Scientist: The target is the RNA-binding protein KhpA: MDLLTFIVRELVTKPDEVSVKETNKGNTVIFELSVAPEDTGKIIGKNGKRAQAIRSIMKAKYAKSGKRVVVDILG

The starting antibody Fv is: VH: QVQLVQSGAEVKKPGASVKVSCKASGYTFTDGAMHWVRQAPGQGLEWVGWIIPKNGGPFYAQKFRGRVTMTRDTSISTAYMELSRLRSDDTAVYYCARLATVDDQKPRSYWGRGTLVTVSS VL: QAVLTQPPSVSGAPGQRVTISCTGSSSKFNEDEIVHWYQQLPGTAPKLLIYGDDIRASGVPDRFSGSKSGTSASLAITGLQAEDEADYYCQSDDISDAGVVFGGGTQLTVL

This is the structural model for those sequences.
Amino acid sequence: MDLLTFIVRELVTKPDEVSVKETNKGNTVIFELSVAPEDTGKIIGKNGKRAQAIRSIMKAKYAKSGKRVVVDILG
Amino acid sequence: QVQLVQSGAEVKKPGASVKVSCKASGYTFTDGAMHWVRQAPGQGLEWVGWIIPKNGGPFYAQKFRGRVTMTRDTSISTAYMELSRLRSDDTAVYYCARLATVDDQKPRSYWGRGTLVTVSS
Amino acid sequence: QAVLTQPPSVSGAPGQRVTISCTGSSSKFNEDEIVHWYQQLPGTAPKLLIYGDDIRASGVPDRFSGSKSGTSASLAITGLQAEDEADYYCQSDDISDAGVVFGGGTQLTVL
């Protein structure tokens, strides 16, 4: 289970509906996240703060490699 | 190949409702959000909302809340947008779209051809 | 709600370079937001041009490029051709509303 899937499954009420599609394109890694509709607000959080934190965690994972990270939360 | 086939043009009077359909083929319909985007004549793109076909949950732009309903029928891979209490400034082309996504490791988008809705007295 | 501001029009001669800016005006739009670009040819639906600030969509020539610095994104077109005459839109997530925002659009004229 990859890091993004692990984090998101812990935040949502329907972890079995969580999916993450990872694509490597050159020096960029792209994550496309899908959750149940009722869990979208939980991922975003108040004023988008949780979404920003999730993106920051994923960027930190790849910081030493120099890869650019794109996390697409709203599909 | 992916196709989004929309219902035909509509002419409506102020106060009426319109329901636009969008039939998807060439991909698994439940694999992502379907967006609705409109474009008034000579104007830019305006996001109306999106629906997640897997469970039917919609999200609407604030401007349209209370007037728009988005639904789908997964048995026929079709999304719907219904806009009520129409006004003349709702005259626009309405697109269904899979916005920016990565399909088969390639960034792409898929758009219907649009449905012209004309609201006139 | 986020607002993405684009110049209403830009122009260039064939073979030249043009840029189109897309600037977020909301305190909620920051360097962590991503920007996509769409091209809309006259009478057609838009198509994706740039994904995730700087990744060309499938089939897009390398004379199209994107970049982003802070709250400002830029689309660059080099070797300008007549068929590049179109409307161009940036698009980002409006994370605070679980939605999507488009820029106002830029009409590119090739002189």
């Amino acid at each position: 289970m990859d890091l993004l899937t692990f984090i998101v499954r812990e935040l949502v009420t329907k972890p079995d509906e969580v999916s993450v599609k990872e694509t490597n394109k050159g020096n960029t890694v792209i994550f496309e996240l899908s959750v149940a509709p009722e869990d979208t607000g939980k991922i975003i959080g108040k004023n988008g703060k949780r979404a920003q934190a999730i993106r920051s965690i994923m960027k930190a994972k790849y910081a030493k490699s120099g890869k650019r990270v794109v996390v697409d939360i709203l599909g | 190949q992916v196709q989004l086939v929309q219902s035909g043009a509509e002419v409506k009077k102020p106060g009426a409702s319109v329901k636009v359909s969008c039939k998807a083929s060439g991909y698994t319909f439940t694999d992502g959000a379907m967006h609705w985007v409109r474009q008034a004549p000579g104007q830019g793109l305006e996001w109306v909302g999106w629906i997640i076909p897997k469970n039917g949950g919609p999200f609407y732009a604030q401007k349209f809340r209370g007037r728009v309903t988005m639904t789908r029928d997964t048995s026929i891979s079709t999304a719907y947008m219904e806009l009520s209490r129409l006004r003349s400034d709702d005259t626009a082309v309405y697109y269904c779209a899979r916005l920016a996504t990565v399909d088969d490791q390639k960034p792409r988008s898929y758009w219907g051809r649009g449905t012209l809705v004309t609201v006139s007295s | 709600q986020a607002v993405l501001t684009q110049p209403p029009s830009v122009s260039g001669a064939p073979g030249q370079r043009v840029t189109i800016s897309c600037t977020g005006s909301s305190s909620k739009f920051n360097e962590d937001e991503i920007v996509h670009w769409y091209q809309q040819l006259p009478g057609t639906a838009p198509k994706l041009l740039i994904y995730g600030d700087d990744i060309r969509a499938s089939g897009v020539p390398d004379r199209f490029s994107g970049s982003k610095s802070g709250t400002s994104a830029s689309l660059a077109i080099t070797g300008l051709q007549a068929e590049d005459e179109a409307d161009y839109y940036c698009q980002s997530d409006d994370i605070s509303d679980a939605g999507v925002v488009f820029g106002g659009g830029t009409q590119l004229t090739v002189l």

Where do they meet?

Colleague: All structures and outcomes here are computed, not measured. H: and L: mark heavy and light chain residues, numbered sequentially along each chain; target residues have no prefix. The heavy chain meets Glu17, Pro37 and the strands around Thr23 and Glu32. The light chain covers Ile30, Val70 and Leu74, and pairs acidic side chains with Arg55, Lys59 and Arg68.

Scientist: H:Ile52 rests against Pro37, while H:Pro58 has no lasting contact. With H:I52D and H:P58A, is predicted binding stronger or weaker?

Colleague: Weaker. No reliable pose emerges, so contacts cannot explain it or separate the mutations.

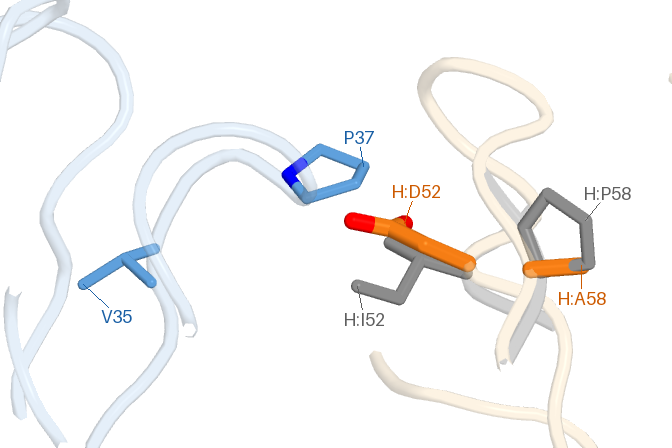
H:I52D and H:P58A overlaid on the earlier pose near Val35 and Pro37, with old side chains gray, new ones orange and target residues blue. Throughout, dashed lines are the polar contacts of just the one model drawn; only those that persist from model to model count as bonds in the text.

Scientist: The backbone of L:Gly52 hydrogen-bonds to Arg68, and L:Ala98 grazes Thr40, Ile44 and Leu74. Is modelled binding better after L:G52D and L:A98M?

Colleague: No, it's worse. The pose is again uncertain. Either larger side chain might crowd the interface.

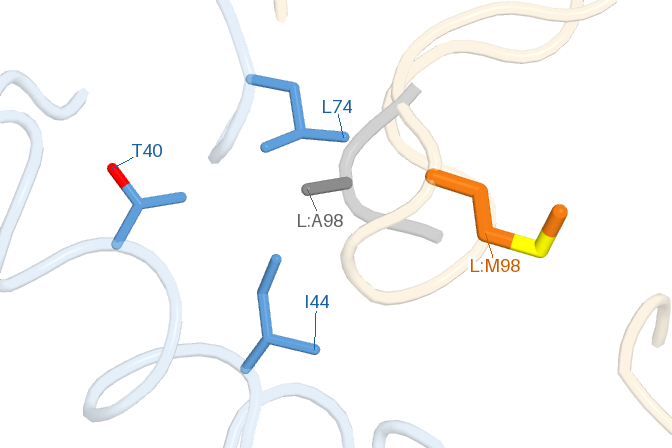
L:A98M overlaid on the earlier pose, with Thr40, Ile44 and Leu74.

Scientist: L:Glu33 forms a salt bridge with Arg55. Is L:E33W expected to make the antibody stick better?

Colleague: No, predicted binding stays roughly where it was, so the starting design stands. Tryptophan finds no stable partner, while L:Asp32 gains a hydrogen bond to Ser56. The bridge seems dispensable here.

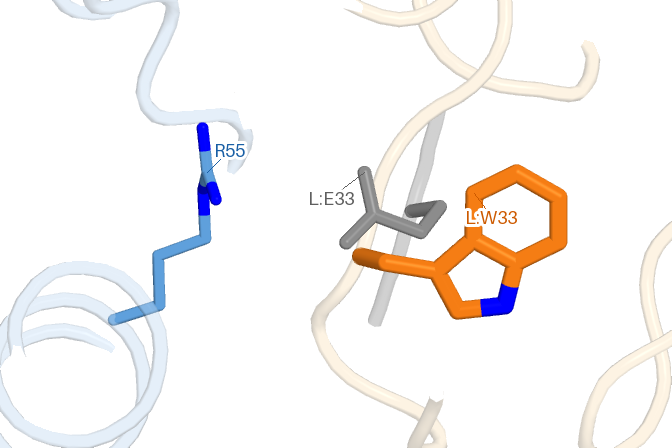
L:E33W beside Arg55.

Scientist: Neither H:Pro58 nor L:Val100, in CDR-L3, touches the target consistently. Is H:P58A with L:V100K a predicted downgrade?

Colleague: No, a large upgrade, and both carry forward. L:Lys100 hydrogen-bonds to the backbone of Ile73 and Leu74 and lies against Leu74, while H:Ala58 only brushes Pro37. Lysine's reach and amino group plausibly suit exposed carbonyls, though this design cannot divide the credit.

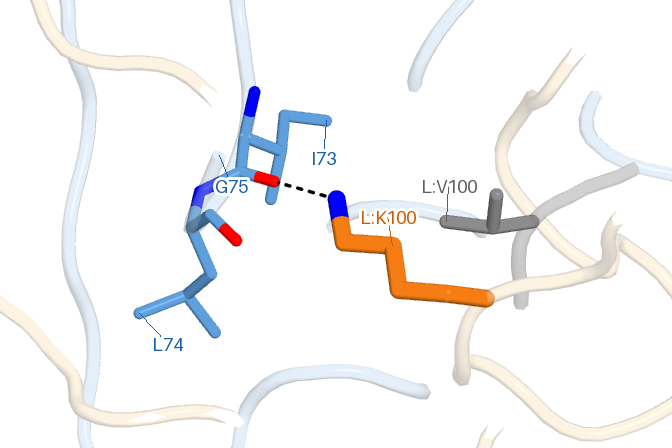
L:V100K with Ile73, Leu74 and Gly75.

Scientist: In what direction, if any, would L:K100R move binding, replacing that lysine at Ile73 and Leu74?

Colleague: Downward, by prediction. Arginine bonds to the backbone of both and of Gly75, but no longer packs against Leu74. Its broader tip may fit less well despite the added partner.

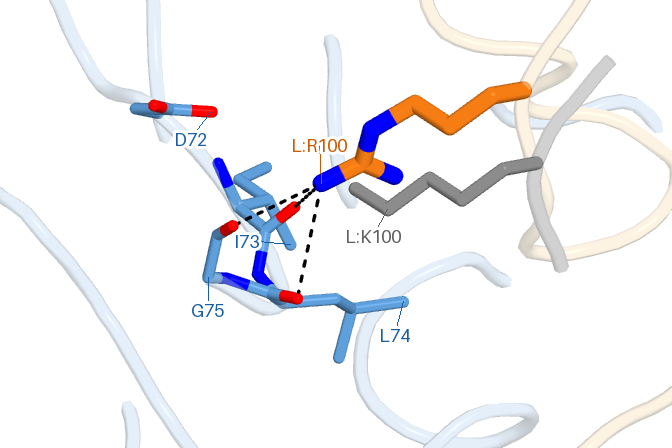
L:K100R with Asp72, Ile73, Leu74 and Gly75.

Scientist: H:Leu99 skims Gly75, and L:Asn30 leans on Gln52. Are H:L99F and L:N30G together favourable or unfavourable?

Colleague: Strongly unfavourable in the model. Phenylalanine still only skims Gly75, glycine loses Gln52, and H:Gln105 lets go of Thr23 and Asn24. Extra bulk in CDR-H3 or a looser CDR-L1 could be responsible.

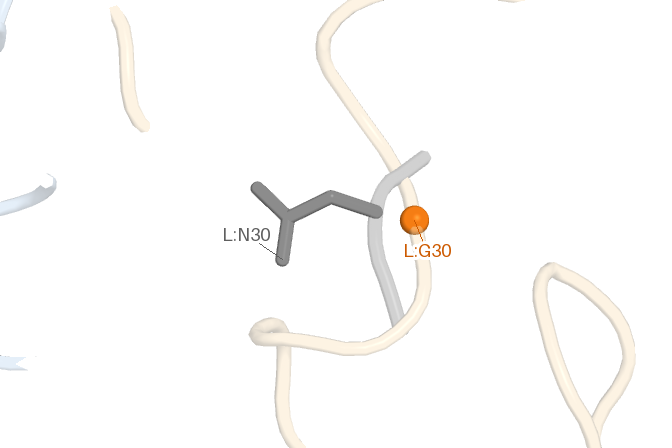
L:N30G with the old binder overlaid on the new pose and no target residue near enough to draw.

Scientist: H:Asn55, in CDR-H2, hydrogen-bonds to Glu17. Is computed binding stronger or weaker with H:N55R?

Colleague: Stronger, making this the best design so far. Arginine lies against Glu17 and forms a salt bridge with it. Adding charge attraction to a formerly neutral contact probably helps.

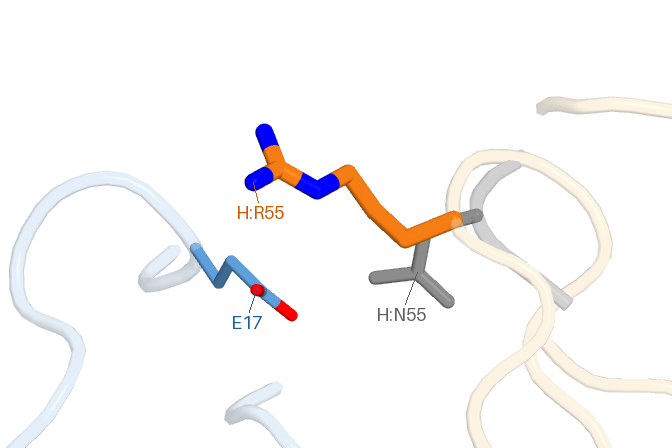
H:N55R beside Glu17.

Scientist: L:G52V replaces the CDR-L2 glycine whose backbone bonds to Arg68. Is predicted binding better, or not?

Colleague: Not; it's far worse. Valine keeps that bond and touches Val70, but CDR-H3 loses contacts with Thr23, Asn24 and Ile30. A side chain here may shift the whole antibody, which would also fit the earlier design containing L:G52D.

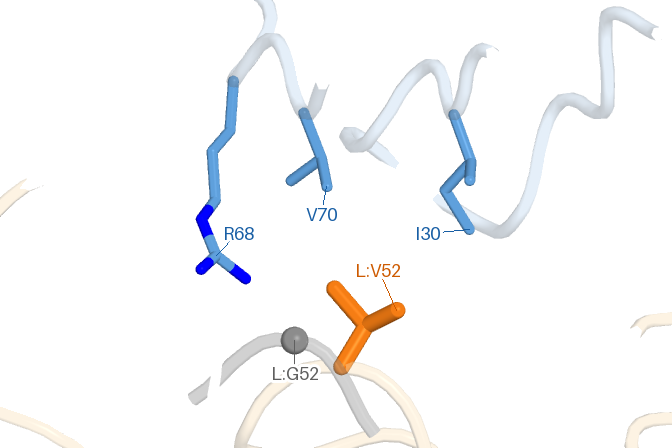
L:G52V with Ile30, Arg68 and Val70.

Scientist: In CDR-H3, H:Ala100 lightly touches Glu32 and Leu74. H:Val102 nestles against Thr23, Ile30 and Glu32, its backbone bonding to Lys21 and Glu32. Do H:A100R and H:V102H improve the grip?

Colleague: No, they make predicted binding much worse. Arginine gains a salt bridge to Asp72 and bonds to the Gly75 backbone. Histidine touches Lys25, Ile30 and Glu32 but lacks valine's backbone bonds. The larger pair may unseat the loop.

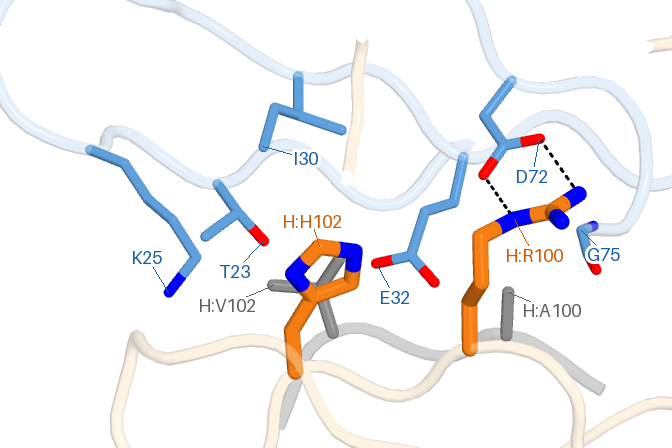
H:V102H and H:A100R with Thr23, Lys25, Ile30, Glu32, Asp72 and Gly75.

Scientist: L:Asp54 pairs with Arg68. Should L:D54E count as a downgrade from the best design so far?

Colleague: No, it is predicted to be essentially a lateral move, and aspartate stays. Glutamate preserves the salt bridge and adds packing against Arg68, suggesting that either length of acid serves.

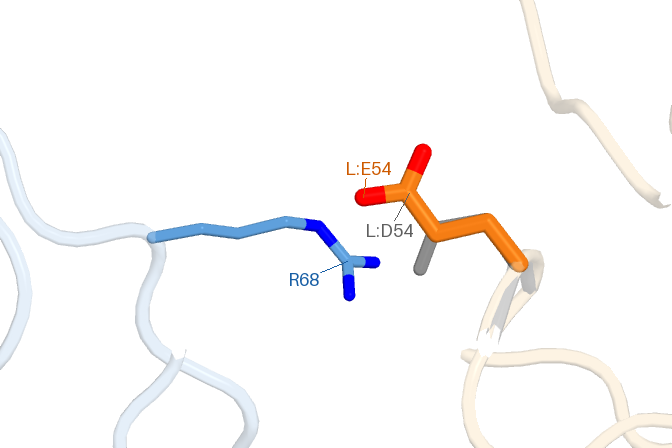
L:D54E beside Arg68.

Scientist: L:Lys100 now bonds to the backbone of Ile73. Which way would L:K100Y move modelled binding?

Colleague: Sharply downward. Tyrosine bonds to the Ile73 and Leu74 backbone and rests on Leu74, yet L:Glu33 loses its bridge to Arg55, L:His36 loses its bond to Asp72, and L:Asp93 sits near that like-charged Asp72. A slender, positive side chain seems to suit this spot better than a ring.

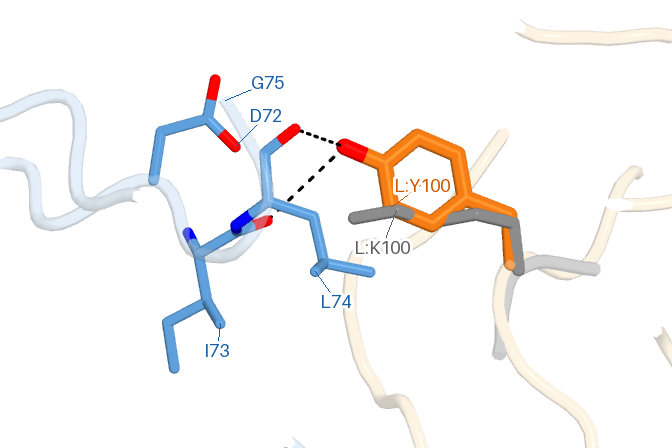
L:K100Y with Asp72, Ile73, Leu74 and Gly75.

Scientist: L:E33W and L:D54Q replace acids paired with Arg55 and Arg68. Is that favourable or unfavourable?

Colleague: Unfavourable, the prediction says. Tryptophan makes no lasting contact, and glutamine touches Arg68 without a salt bridge. Since L:E33W alone is neutral in the starting design, the lost charge at L:Asp54 is the likelier cause, though the backgrounds differ.

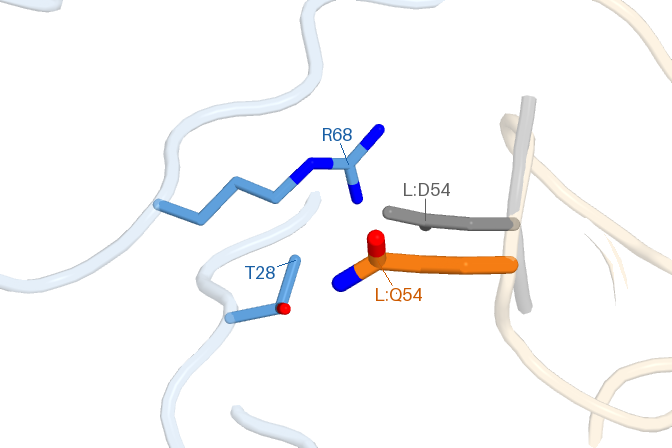
L:D54Q with Thr28 and Arg68.

Scientist: L:Asp93, in CDR-L3, only just reaches Ile44, Arg55 and Ile73. Does L:D93I make the antibody stick better?

Colleague: Yes, it improves predicted binding and carries forward. Isoleucine packs against Ile44, and L:Asn30 gains hydrogen bonds to the backbone of Asn47 and Gly48. This nonpolar patch probably prefers a hydrocarbon to a carboxylate, which is costly to strip of water.

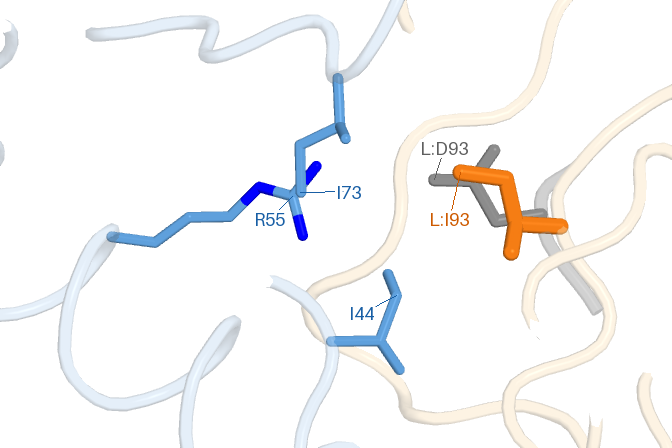
L:D93I with Ile44, Arg55 and Ile73.

Scientist: L:Asn30 makes those bonds and also touches Gln52. Is L:N30D a predicted downgrade?

Colleague: Yes, a downgrade. Aspartate keeps the Gln52 contact but loses the backbone bonds. The likely reason is that asparagine's amide can donate hydrogen bonds to carbonyls, whereas a carboxylate cannot.

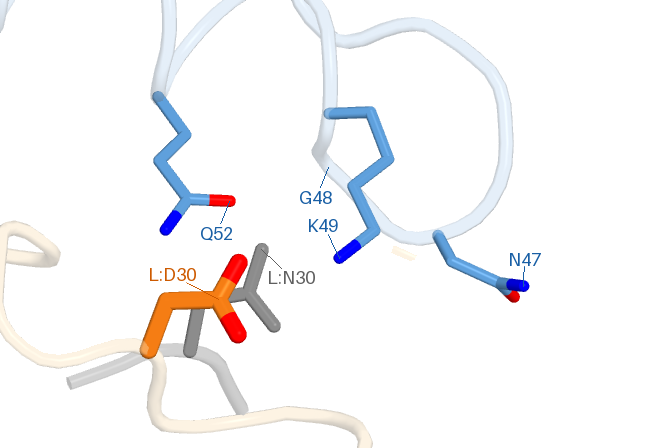
L:N30D with Asn47, Gly48, Lys49 and Gln52.

Scientist: L:Ile34, in CDR-L1, sits on Val70 and Asp72. Where does L:I34R take computed binding?

Colleague: Far downward. Arginine retains that packing but lies close to Arg55 and Arg68, and both L:Gly52 and L:Asp53 lose their bonds to Arg68. Repulsion among positive charges probably disrupts the patch.

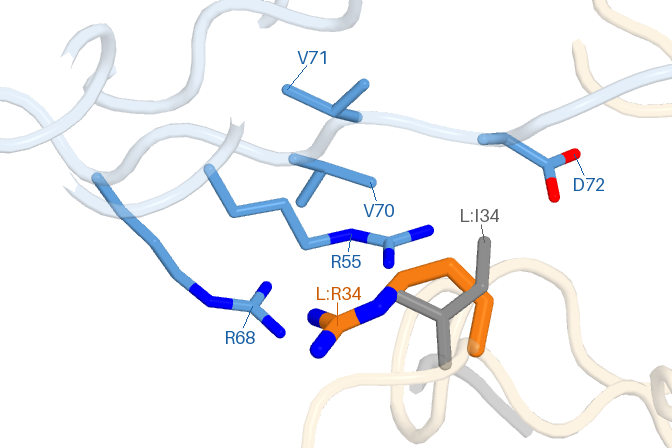
L:I34R with Arg55, Arg68, Val70, Val71 and Asp72.

Scientist: H:Gln105 touches Thr23 and hydrogen-bonds with Asn24 and Lys25, while L:Ile93 meets Ile44. Is H:Q105G with L:I93D favourable or unfavourable?

Colleague: Unfavourable for predicted binding. Glycine merely grazes Thr23 and Lys25, aspartate gives up Ile44, and L:Asn30 loses its bonds to Asn47 and Gly48. Reversing L:D93I could account for the drop, so the cost of H:Q105G is unclear.

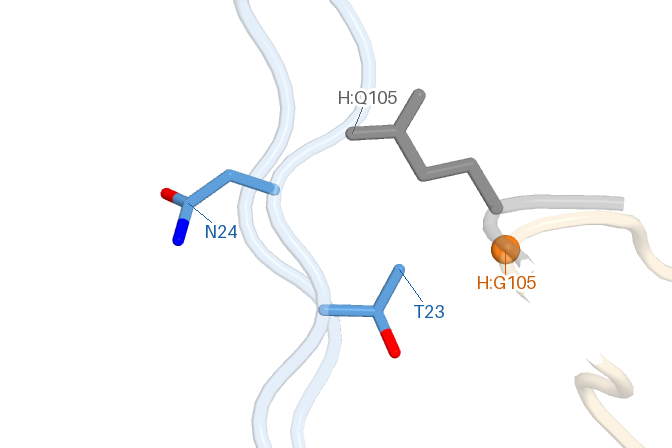
H:Q105G with Thr23 and Asn24.

Scientist: Which design ranks best overall?

Colleague: The one carrying H:P58A, H:N55R, L:D93I and L:V100K. It is predicted to bind far better than the start, with a confidently modelled interface: VH: QVQLVQSGAEVKKPGASVKVSCKASGYTFTDGAMHWVRQAPGQGLEWVGWIIPKRGGAFYAQKFRGRVTMTRDTSISTAYMELSRLRSDDTAVYYCARLATVDDQKPRSYWGRGTLVTVSS VL: QAVLTQPPSVSGAPGQRVTISCTGSSSKFNEDEIVHWYQQLPGTAPKLLIYGDDIRASGVPDRFSGSKSGTSASLAITGLQAEDEADYYCQSIDISDAGKVFGGGTQLTVL

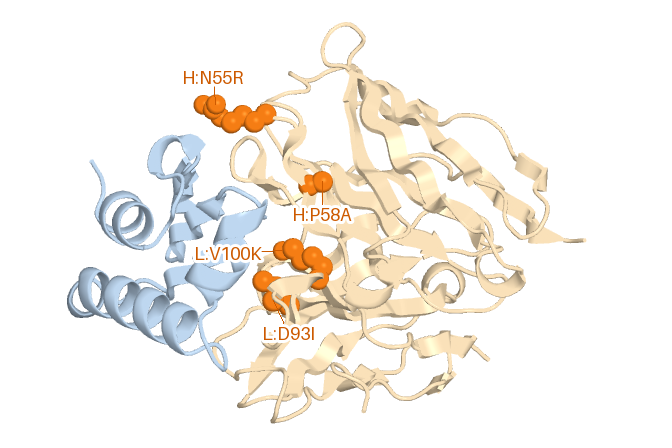
The whole final complex, with KhpA pale blue, the antibody pale orange and side chains that differ from the start as orange spheres.

Scientist: What does this target want from a binder?

Colleague: The predictions favor lysine at L:100 to reach the backbone around Ile73, arginine at H:55 to pair with Glu17, and a nonpolar side chain at L:93 against Ile44. They favor keeping a hydrogen-bond donor at L:30, isoleucine at L:34, glycine at L:52 and either acid at L:54 facing Arg68. H:Ile52, H:Val102 and H:Gln105 also carry the interface, although their evidence comes only from paired mutations.

They disfavor positive charge between Arg55 and Arg68, added bulk at L:52, and arginine or tyrosine in place of L:Lys100. Several lower-ranked designs gain a contact locally while losing others elsewhere, so each side chain is best judged by how the whole interface responds.